# Design review: a minibinder against YhcF

The target is YhcF, a GntR-family DNA-binding transcriptional regulator from Actinomycetes.

Target sequence: MDVVIDPASDVPPFEQLRTRLAADITSGTLAAGTRLPTVRTLAAELALATNTVARAYRELEADGFIETRGRHGSFVSAQGDAAGRQAQEAATAYAERVRHLGVDPAVALRYVERALGL

Starting binder sequence: SFEEDMREFREILRQFEEVERELEAQGDSPENREKLRLVRNMMRFLESDIRAEEEGAEEELTEEERAKDAEIRRKGRRQLRRLLREAERLAQ

Computed backbone of the complex, before any changes:
Amino acid sequence: MDVVIDPASDVPPFEQLRTRLAADITSGTLAAGTRLPTVRTLAAELALATNTVARAYRELEADGFIETRGRHGSFVSAQGDAAGRQAQEAATAYAERVRHLGVDPAVALRYVERALGL
Amino acid sequence: SFEEDMREFREILRQFEEVERELEAQGDSPENREKLRLVRNMMRFLESDIRAEEEGAEEELTEEERAKDAEIRRKGRRQLRRLLREAERLAQ
């Protein structure tokens, strides 16, 4: 695992870890189904308190990036990785379409808000 | 022991506080403000580790898990002492 935590950063260590892993999952660097290190293994590798790593894993699971399979450990979720990619692709396609149609961007955003029930 | 480990973490924090006070005494400059920001971030990092360890202290752990956590704390202290030396160089 090539995560580097900067103790001198303004960002808390659990957030640095969470953000880096989420980015790696979204980019495909960590593919769906990849097994993550155990909390204790990663804590040892990064020289972080066990509960700091545990917090990052809980937040990633809550956000759908990873799933826990009991004693088998934690794995990159197919749903989180796939859903995020598909949502981004849909947004890109929508933006291209409305630009081509000449729809004002502010109006296009309002259409998305309405469609999401906002 | 866990208690000895935590006393050592707190001692390192006190030493960071001394570095912070030394930097504060050196006056207000853009350079000194950046040094203070870095040292204060290192102090927050250590405070976060202390809190996380104390919050986990009530867990029932196997002997193997306990040994692993002790090794993690040793690695953490080595990293923090390295950071403290870097912070002391900033105040030099």
């Amino acid at each position: 695992m090539d995560v580097v935590i900067d103790p001198a950063s303004d960002v808390p260590p659990f957030e640095q870890l969470r953000t880096r892993l989420a980015a790696d999952i979204t980019s495909g660097t960590l593919a769906a189904g990849t097994r993550l290190p155990t909390v204790r293994t990663l804590a040892a590798e990064l020289a972080l308190a066990t509960n700091t790593v545990a917090r990052a894993y809980r937040e990633l699971e809550a956000d759908g990036f990873i799933e826990t399979r009991g004693r088998h450990g934690s794995f990159v979720s197919a749903q989180g990785d796939a859903a995020g990619r598909q949502a981004q692709e849909a947004a890109t396609a929508y933006a291209e379409r409305v630009r081509h149609l000449g729809v004002d961007p502010a109006v296009a955003l309002r259409y998305v808000e309405r469609a999401l029930g906002l | 022991s866990f208690e000895e480990d935590m006393r050592e973490f707190r001692e390192i924090l006190r030493q960071f506080e001394e570095v912070e006070r030394e930097l504060e005494a050196q006056g207000d400059s853009p350079e000194n403000r950046e040094k203070l920001r870095l040292v204060r971030n290192m102090m927050r990092f250590l405070e976060s580790d202390i809190r996380a360890e104390e919050e986990g202290a009530e867990e029932e752990l196997t002997e193997e898990e306990r040994a692993k956590d002790a090794e993690i704390r040793r690695k953490g202290r080595r990293q923090l002492r390295r950071l403290l030396r870097e912070a002391e160089r900033l105040a030099q």

All structures and outcomes here are computed predictions, not measurements, and real binding may differ.

## Round 1: L61Q, D69Q, K75F

The set L61Q, D69Q and K75F is predicted to underperform the starting design by a wide margin. Originally, Asp69 on binder helix 3 forms a salt bridge with target Arg40 and a hydrogen bond with target Thr50, while the binder's loop residue Leu61 and helix 3 residue Lys75 only graze the surface. The variant cannot be placed reliably. Losing the aspartate's charge is a plausible cause, but is not isolated. The starting sequence remains the working design.

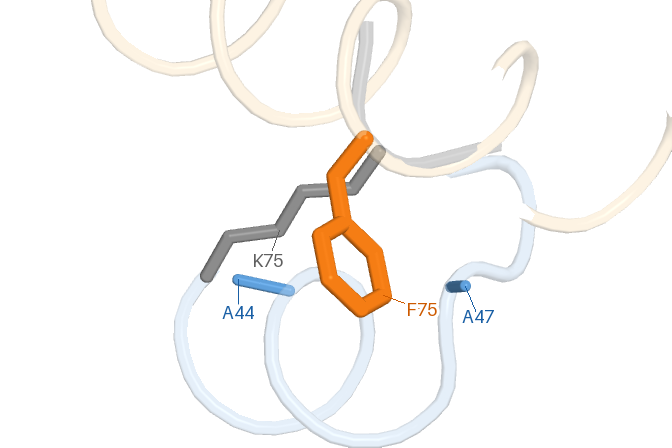
K75F near target Ala44 and Ala47, with the variant laid onto the earlier pose (old side chain gray, new orange, target residues blue). Here and below, any dashes link polar atoms that lie close in one sampled model; the description keeps to bonds found in a majority of the models.

## Round 2: G76Q

With G76Q, predicted binding gets much better. Gly76 on binder helix 3 has no side chain and scarcely reaches target Ala47, whereas glutamine lies against target Ala47 and Leu48. Its methylene groups probably fill an empty space beside this nonpolar loop. Elsewhere, binder Lys75 settles against target Ala44, and binder Asp69 loses its hydrogen bond to target Thr50. G76Q enters the working design.

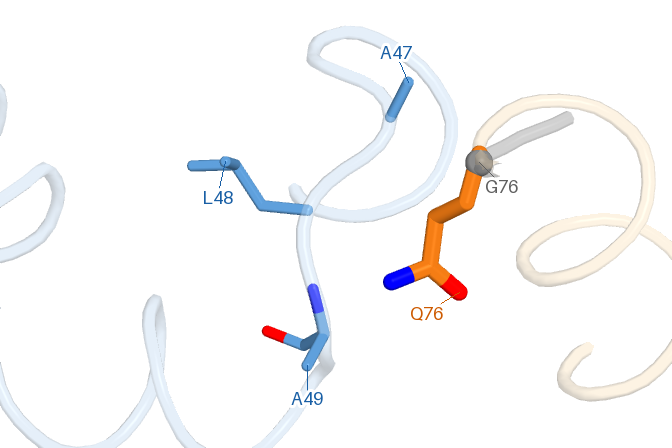
G76Q beside target Ala47, Leu48 and Ala49.

## Round 3: F45M, L61G, Q76G

For F45M, L61G and Q76G, the prediction is sharply reduced binding. Phe45 on binder helix 2 normally covers a hydrophobic patch of target Pro7, Pro13 and Leu48. The variant gives up that ring, the Gln76 side chain and a loop leucine near target Arg40, and no dependable complex emerges. Thinner packing around target Leu48 may be responsible. The set is dropped.

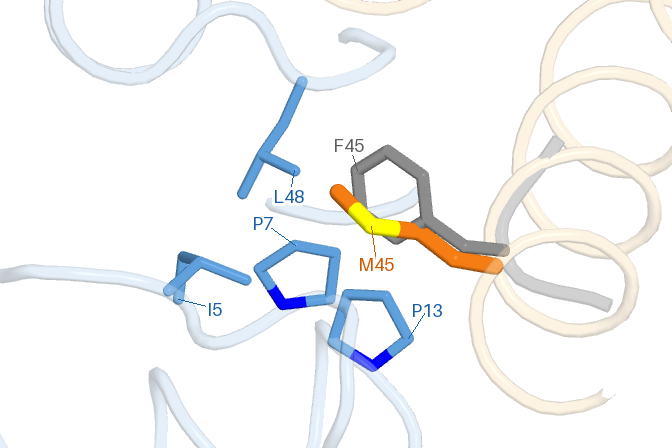
F45M among target Ile5, Pro7, Pro13 and Leu48.

## Round 4: M42N

Compared with the working design, M42N ranks far lower for predicted binding. Met42 on binder helix 2 rests against target Ala8, and with the shorter, polar asparagine the binder's placement becomes uncertain. That nonpolar contact may matter in this sequence background, although it hardly explains so large a fall. Met42 stays for the next round.

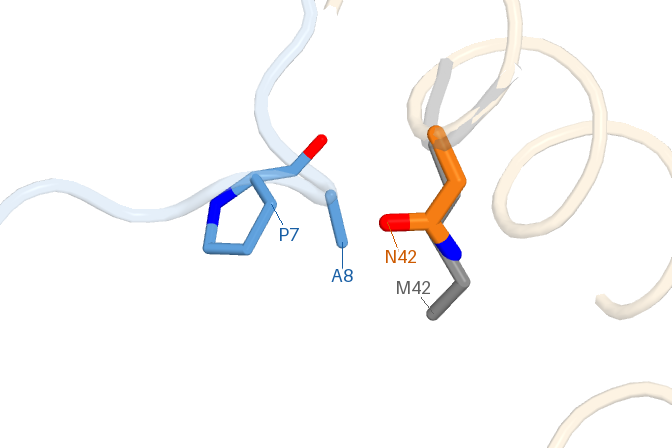
M42N next to target Pro7 and Ala8.

## Round 5: A52D

Against the working design, A52D loses on predicted binding. Ala52 on binder helix 2 hydrogen-bonds through its backbone to target Asn51. Aspartate instead presses against target Ala49 and Asn51, and the bond disappears. A carboxylate brought into the interface without a hydrogen-bond partner may not repay the cost of shedding water. The variant is set aside.

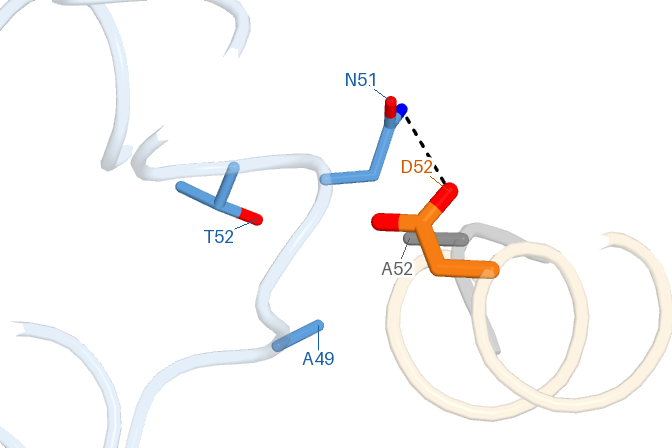
A52D with target Ala49, Asn51 and Thr52.

## Round 6: M42I, D69Q, Q76E

With M42I, D69Q and Q76E included, the binder is expected to fall far behind the working design. The original residues meet target Ala8, Arg40 and the Ala47–Leu48 pair, respectively, while the variant has no trustworthy bound arrangement. Removing a charge beside arginine, adding one beside nonpolar residues and placing a branched side chain in helix 2 could each contribute. None is kept.

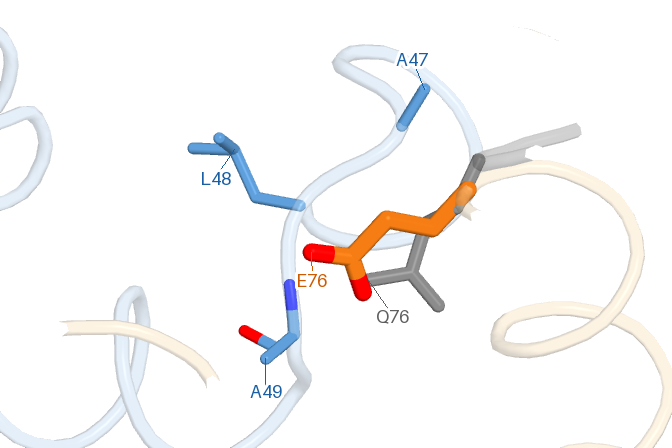
Q76E beside target Ala47, Leu48 and Ala49.

## Round 7: E65Q

The substitution E65Q roughly matches the working design in predicted binding. Glu65 on binder helix 3 lies along target Arg40 and forms a salt bridge with it. Glutamine keeps the packing without the charge. The bridge therefore seems dispensable, perhaps because binder Asp69 pairs with the same arginine. The working design keeps Glu65.

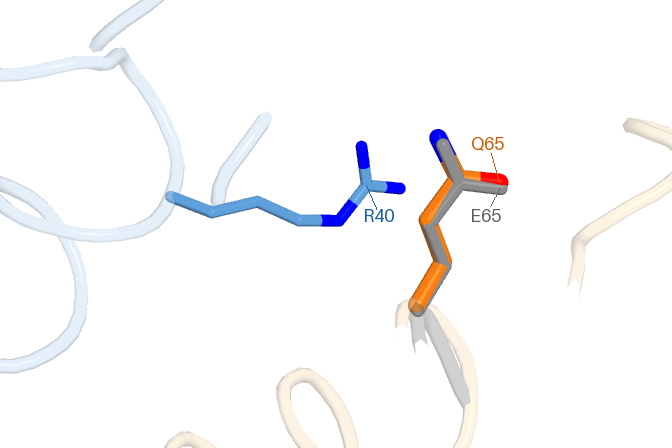
E65Q against target Arg40.

## Round 8: L38F, M42A, F45H

When L38F, M42A and F45H come together on helix 2, modelled binding gets much worse. Binder Phe38 makes fuller contact with target Ala8 than leucine does, but Ala42 gives up methionine's hold there. Binder His45 hydrogen-bonds to the backbone of target Pro7, Ser9 and Val11 and still meets Pro13, yet loses the packing against Pro7 and Leu48. The added polar bonds apparently fail to replace that hydrophobic coverage, and the set is discarded.

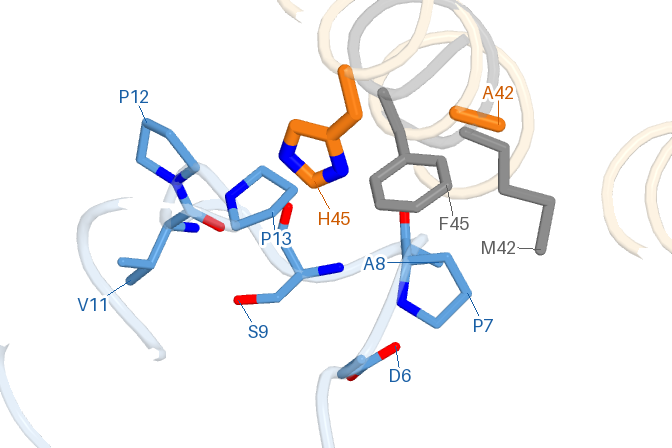
F45H and M42A along the target stretch from Asp6 to Pro13, including Pro7, Ala8 and Ser9.

## Round 9: E65D, K68M, K75H

The predicted call on E65D, K68M and K75H is reduced binding. On binder helix 3, Asp65 and Met68 preserve their predecessors' contacts with target Arg40. His75 trades lysine's packing against target Ala44 for a bond to that residue's backbone and contact with target Ala47. These contacts do not explain the decline. The working design is unchanged.

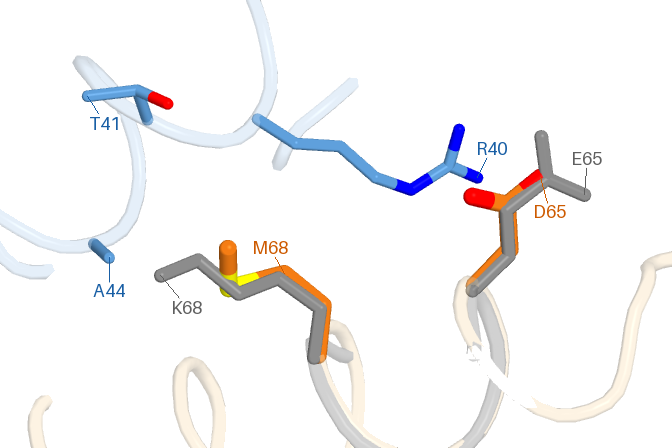
K68M and E65D near target Arg40, Thr41 and Ala44.

## Round 10: A52D, Q76G, Q79M

Set beside the working design, the A52D, Q76G and Q79M variant ranks far lower for computed binding. Binder Asp52 now finds a hydrogen bond to target Thr52. On helix 3, however, Gly76 and Met79 only skim target Ala47, where both glutamines sit snugly, and position 76 loses target Leu48. The looser fit probably outweighs the new bond, and nothing carries forward.

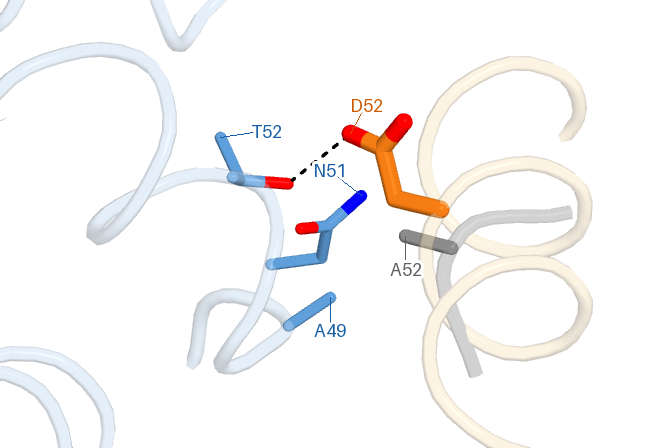
A52D near target Ala49, Asn51 and Thr52.

## Round 11: R37M

R37M likely ties with the working design on predicted binding. Arg37 on binder helix 2 forms a salt bridge with target Asp10, whereas methionine makes no lasting contact. Binder Asn41 also goes from hydrogen-bonding with that aspartate to simply touching it. These polar links appear to add little, perhaps because water competes for them. Arg37 is retained.

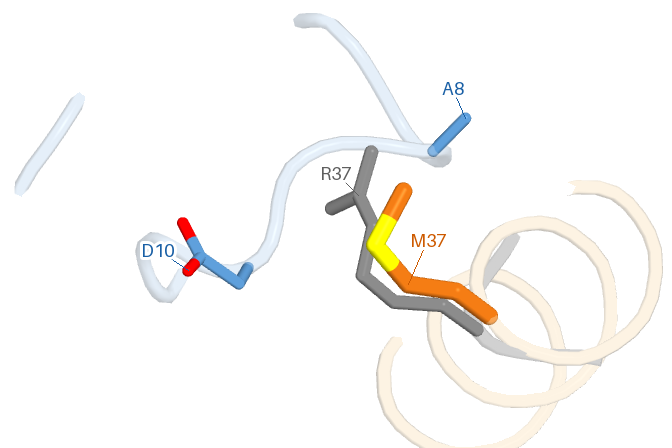
R37M near target Ala8 and Asp10.

## Round 12: I72M

Carrying I72M, the binder is expected to trail the working design badly. Ile72 on binder helix 3 sits against target Arg40, Ala43 and Ala44. Methionine leaves the arginine and extends to target Ala47, Leu48 and Ala49, while binder Gln76 loses contact with Leu48. The long, flexible side chain may crowd its neighbor where compact isoleucine fits, so wider reach need not mean better packing. Ile72 stays.

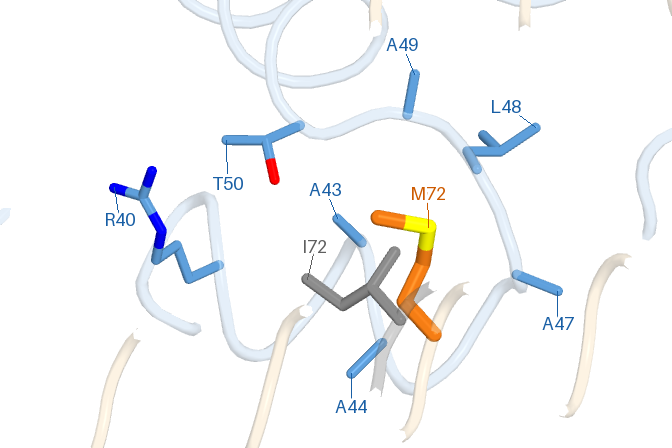
I72M among target Arg40, Ala43, Ala44 and the loop from Ala47 to Thr50.

## Round 13: E17Q, F45M, L80F

The set E17Q, F45M and L80F stands about level with the working design in predicted binding. Binder positions 17 (helix 1) and 80 (helix 3) make no stable target contact before or after. Met45 still covers target Pro7 and Pro13, though not Leu48, and binder Leu38 picks up target Ala8. Methionine thus seems an adequate hydrophobic stand-in, suggesting that F45M alone does not account for round 3. The set is not adopted.

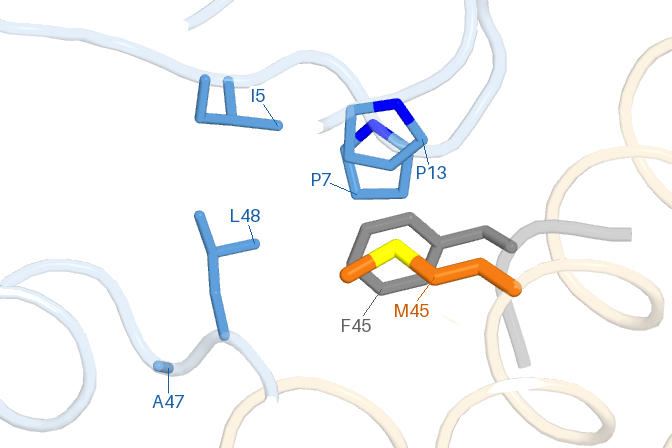
F45M with target Ile5, Pro7, Pro13, Ala47 and Leu48.

## Round 14: N41K, Q76M, Q79L

With N41K, Q76M and Q79L, predicted binding gets much worse. Asn41 on binder helix 2 hydrogen-bonds to target Asp10 and the backbone of target Ala8. Lysine forms a salt bridge with Asp10 but loses the backbone bond, and binder Arg37 and Met42 lose their contacts with this loop. Since Met76 and Leu79 preserve the helix 3 packing, suspicion falls on the lysine, without proof. All three are dropped.

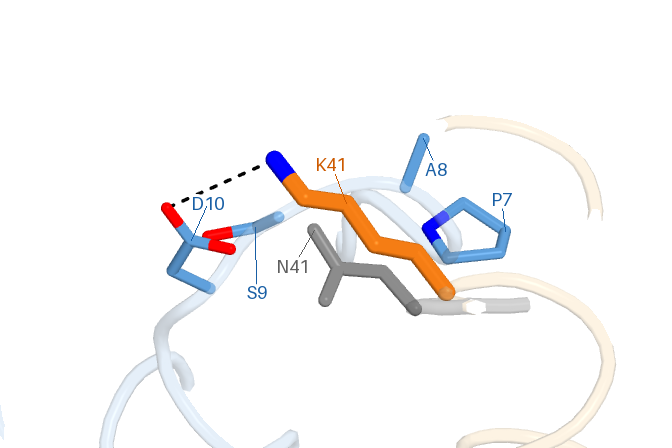
N41K beside target Pro7, Ala8, Ser9 and Asp10.

## Round 15: M42N, D49Q, A52D

For M42N, D49Q and A52D, all on helix 2, the prediction is enhanced binding. Binder Asp49 barely reaches the target, but Gln49 lies against target Leu48 and hydrogen-bonds to target Thr52 and the backbone of target Ala49. Binder Asp52 also bonds to Thr52, replacing alanine's backbone link to target Asn51, while Asn42 only brushes target Pro7 and Ala8.

Because M42N and A52D each do harm alone, D49Q probably makes the difference, by itself or in concert with them. Glutamine reaches farther, can donate hydrogen bonds and removes a negative charge one turn from Asp52. All three join the working design.

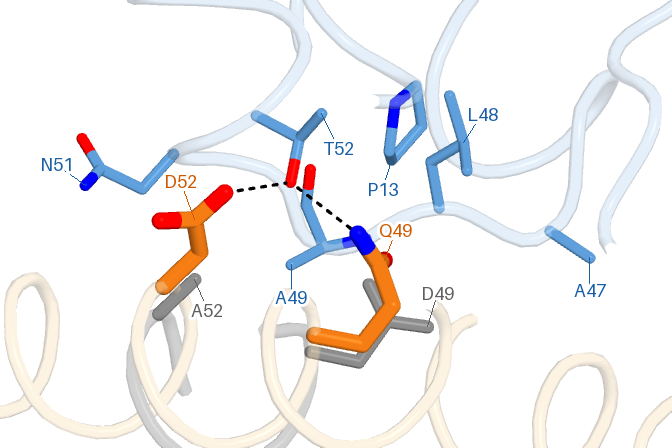
D49Q and A52D with target Leu48, Ala49, Asn51 and Thr52.

## Round 16: N41T, L61D, I72M

Relative to the new working design, the N41T, L61D and I72M variant ranks far lower for predicted binding. No credible bound position is found, so its contacts are unknown. I72M is already harmful alone in round 12, and threonine may be unable to reproduce binder Asn41's bonds to target Ala8 and Asp10. The role of the loop substitution L61D is unclear. The set is rejected.

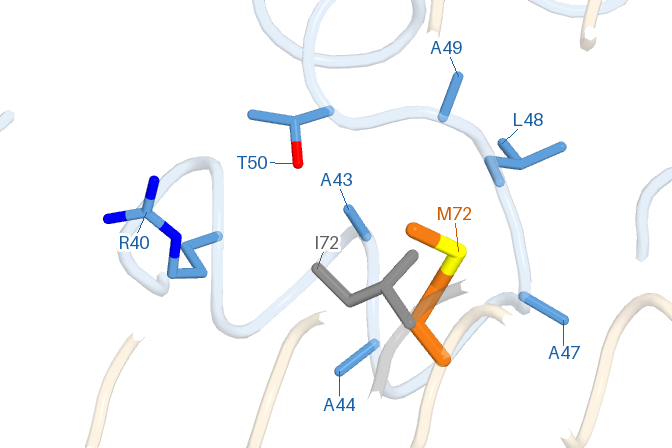
I72M near target Arg40, Ala43, Ala44 and Ala47 through Thr50.

## Round 17: E65Q, K68E, K75R

Together, E65Q, K68E and K75R likely tie with the working design on modelled binding. On binder helix 3, Gln65 and Glu68 still flank target Arg40, although the salt bridge from position 65 is gone. Arg75 turns lysine's glancing contact into packing against target Ala44 and a bond to its backbone. The changes may offset each other or simply matter little, and none is kept.

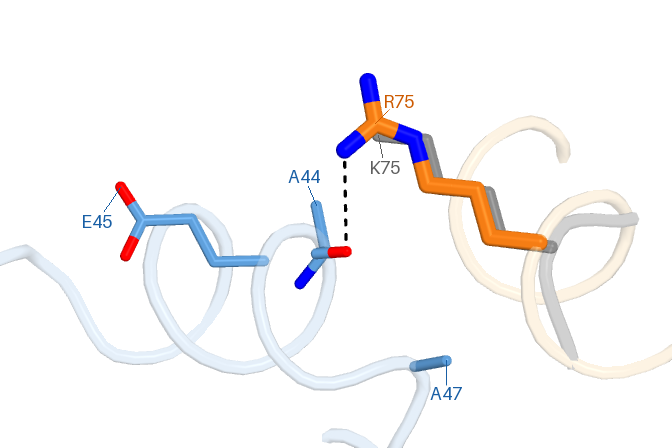
K75R beside target Ala44, Glu45 and Ala47.

## Round 18: E65Q

With E65Q alone, the binder is expected to track the working design closely. As in round 7, glutamine stays against target Arg40 while giving up the salt bridge. The same result in a second background strengthens the inference that this charge is optional. Glu65 remains.

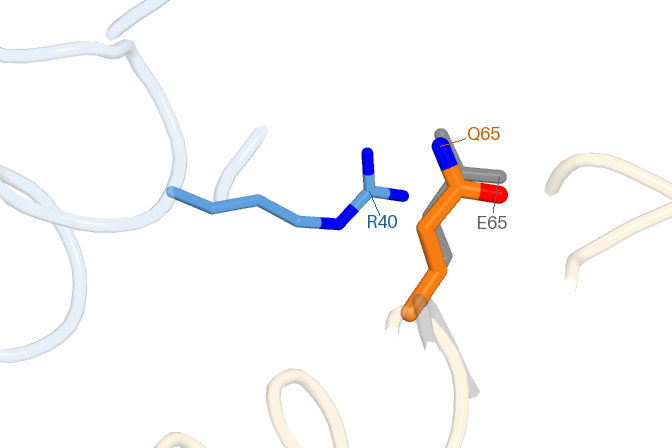
E65Q alongside target Arg40.

## Round 19: E55A, D69N, Q76G

The set E55A, D69N and Q76G is predicted to underperform the working design severely. On binder helix 2, Ala55 loses glutamate's hydrogen bond to target Asn51. On helix 3, Asn69 reduces the salt bridge with target Arg40 to a hydrogen bond, and Gly76 nearly lets go of target Ala47. Any of these losses could contribute, and the working design stands.

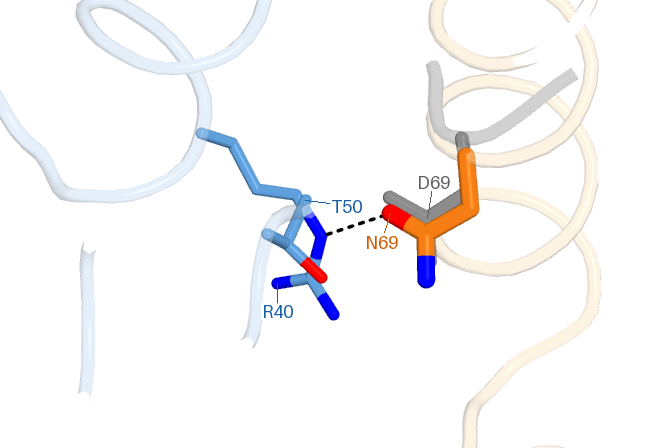
D69N with target Arg40 and Thr50.

## What the predictions favor

The best design is the one from round 15. It carries M42N, D49Q, A52D and G76Q, has a confidently modelled interface and is predicted to bind far better than the start.

Final binder sequence: SFEEDMREFREILRQFEEVERELEAQGDSPENREKLRLVRNNMRFLESQIRDEEEGAEEELTEEERAKDAEIRRKQRRQLRRLLREAERLAQ

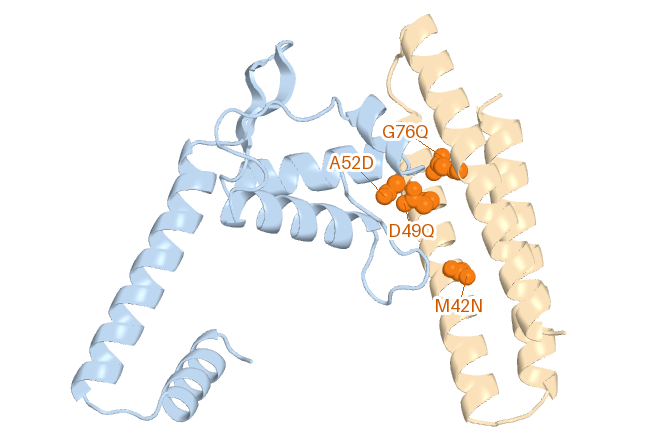
The final complex, with the target pale blue, the binder pale orange and side chains that differ from the start as orange spheres.

The predictions chiefly favor close coverage of the target loop from Ala47 to Ala49 by neutral side chains long enough to reach it. Binder Gln76 is the one gain shown in isolation. Gln49 adds packing and hydrogen bonds, and Asp52 and Asn42 are supported only in its company.

On binder helix 2, they favor a large hydrophobic residue at position 45 over target Pro7 and Pro13, either phenylalanine or apparently methionine, and asparagine at 41 to bond with the target backbone. On helix 3, they favor isoleucine at 72 against target Ala43 and Ala44, and aspartate at 69 opposite target Arg40. The evidence for positions 41, 45 and 69 comes only from combined substitutions. The salt bridges from binder Arg37 and Glu65 each appear optional.

The predictions argue against glycine at 76, methionine at 72, and M42N or A52D alone. More tentatively, they discourage neutralizing Asp69 or trading hydrophobic coverage at 45 for extra hydrogen bonds.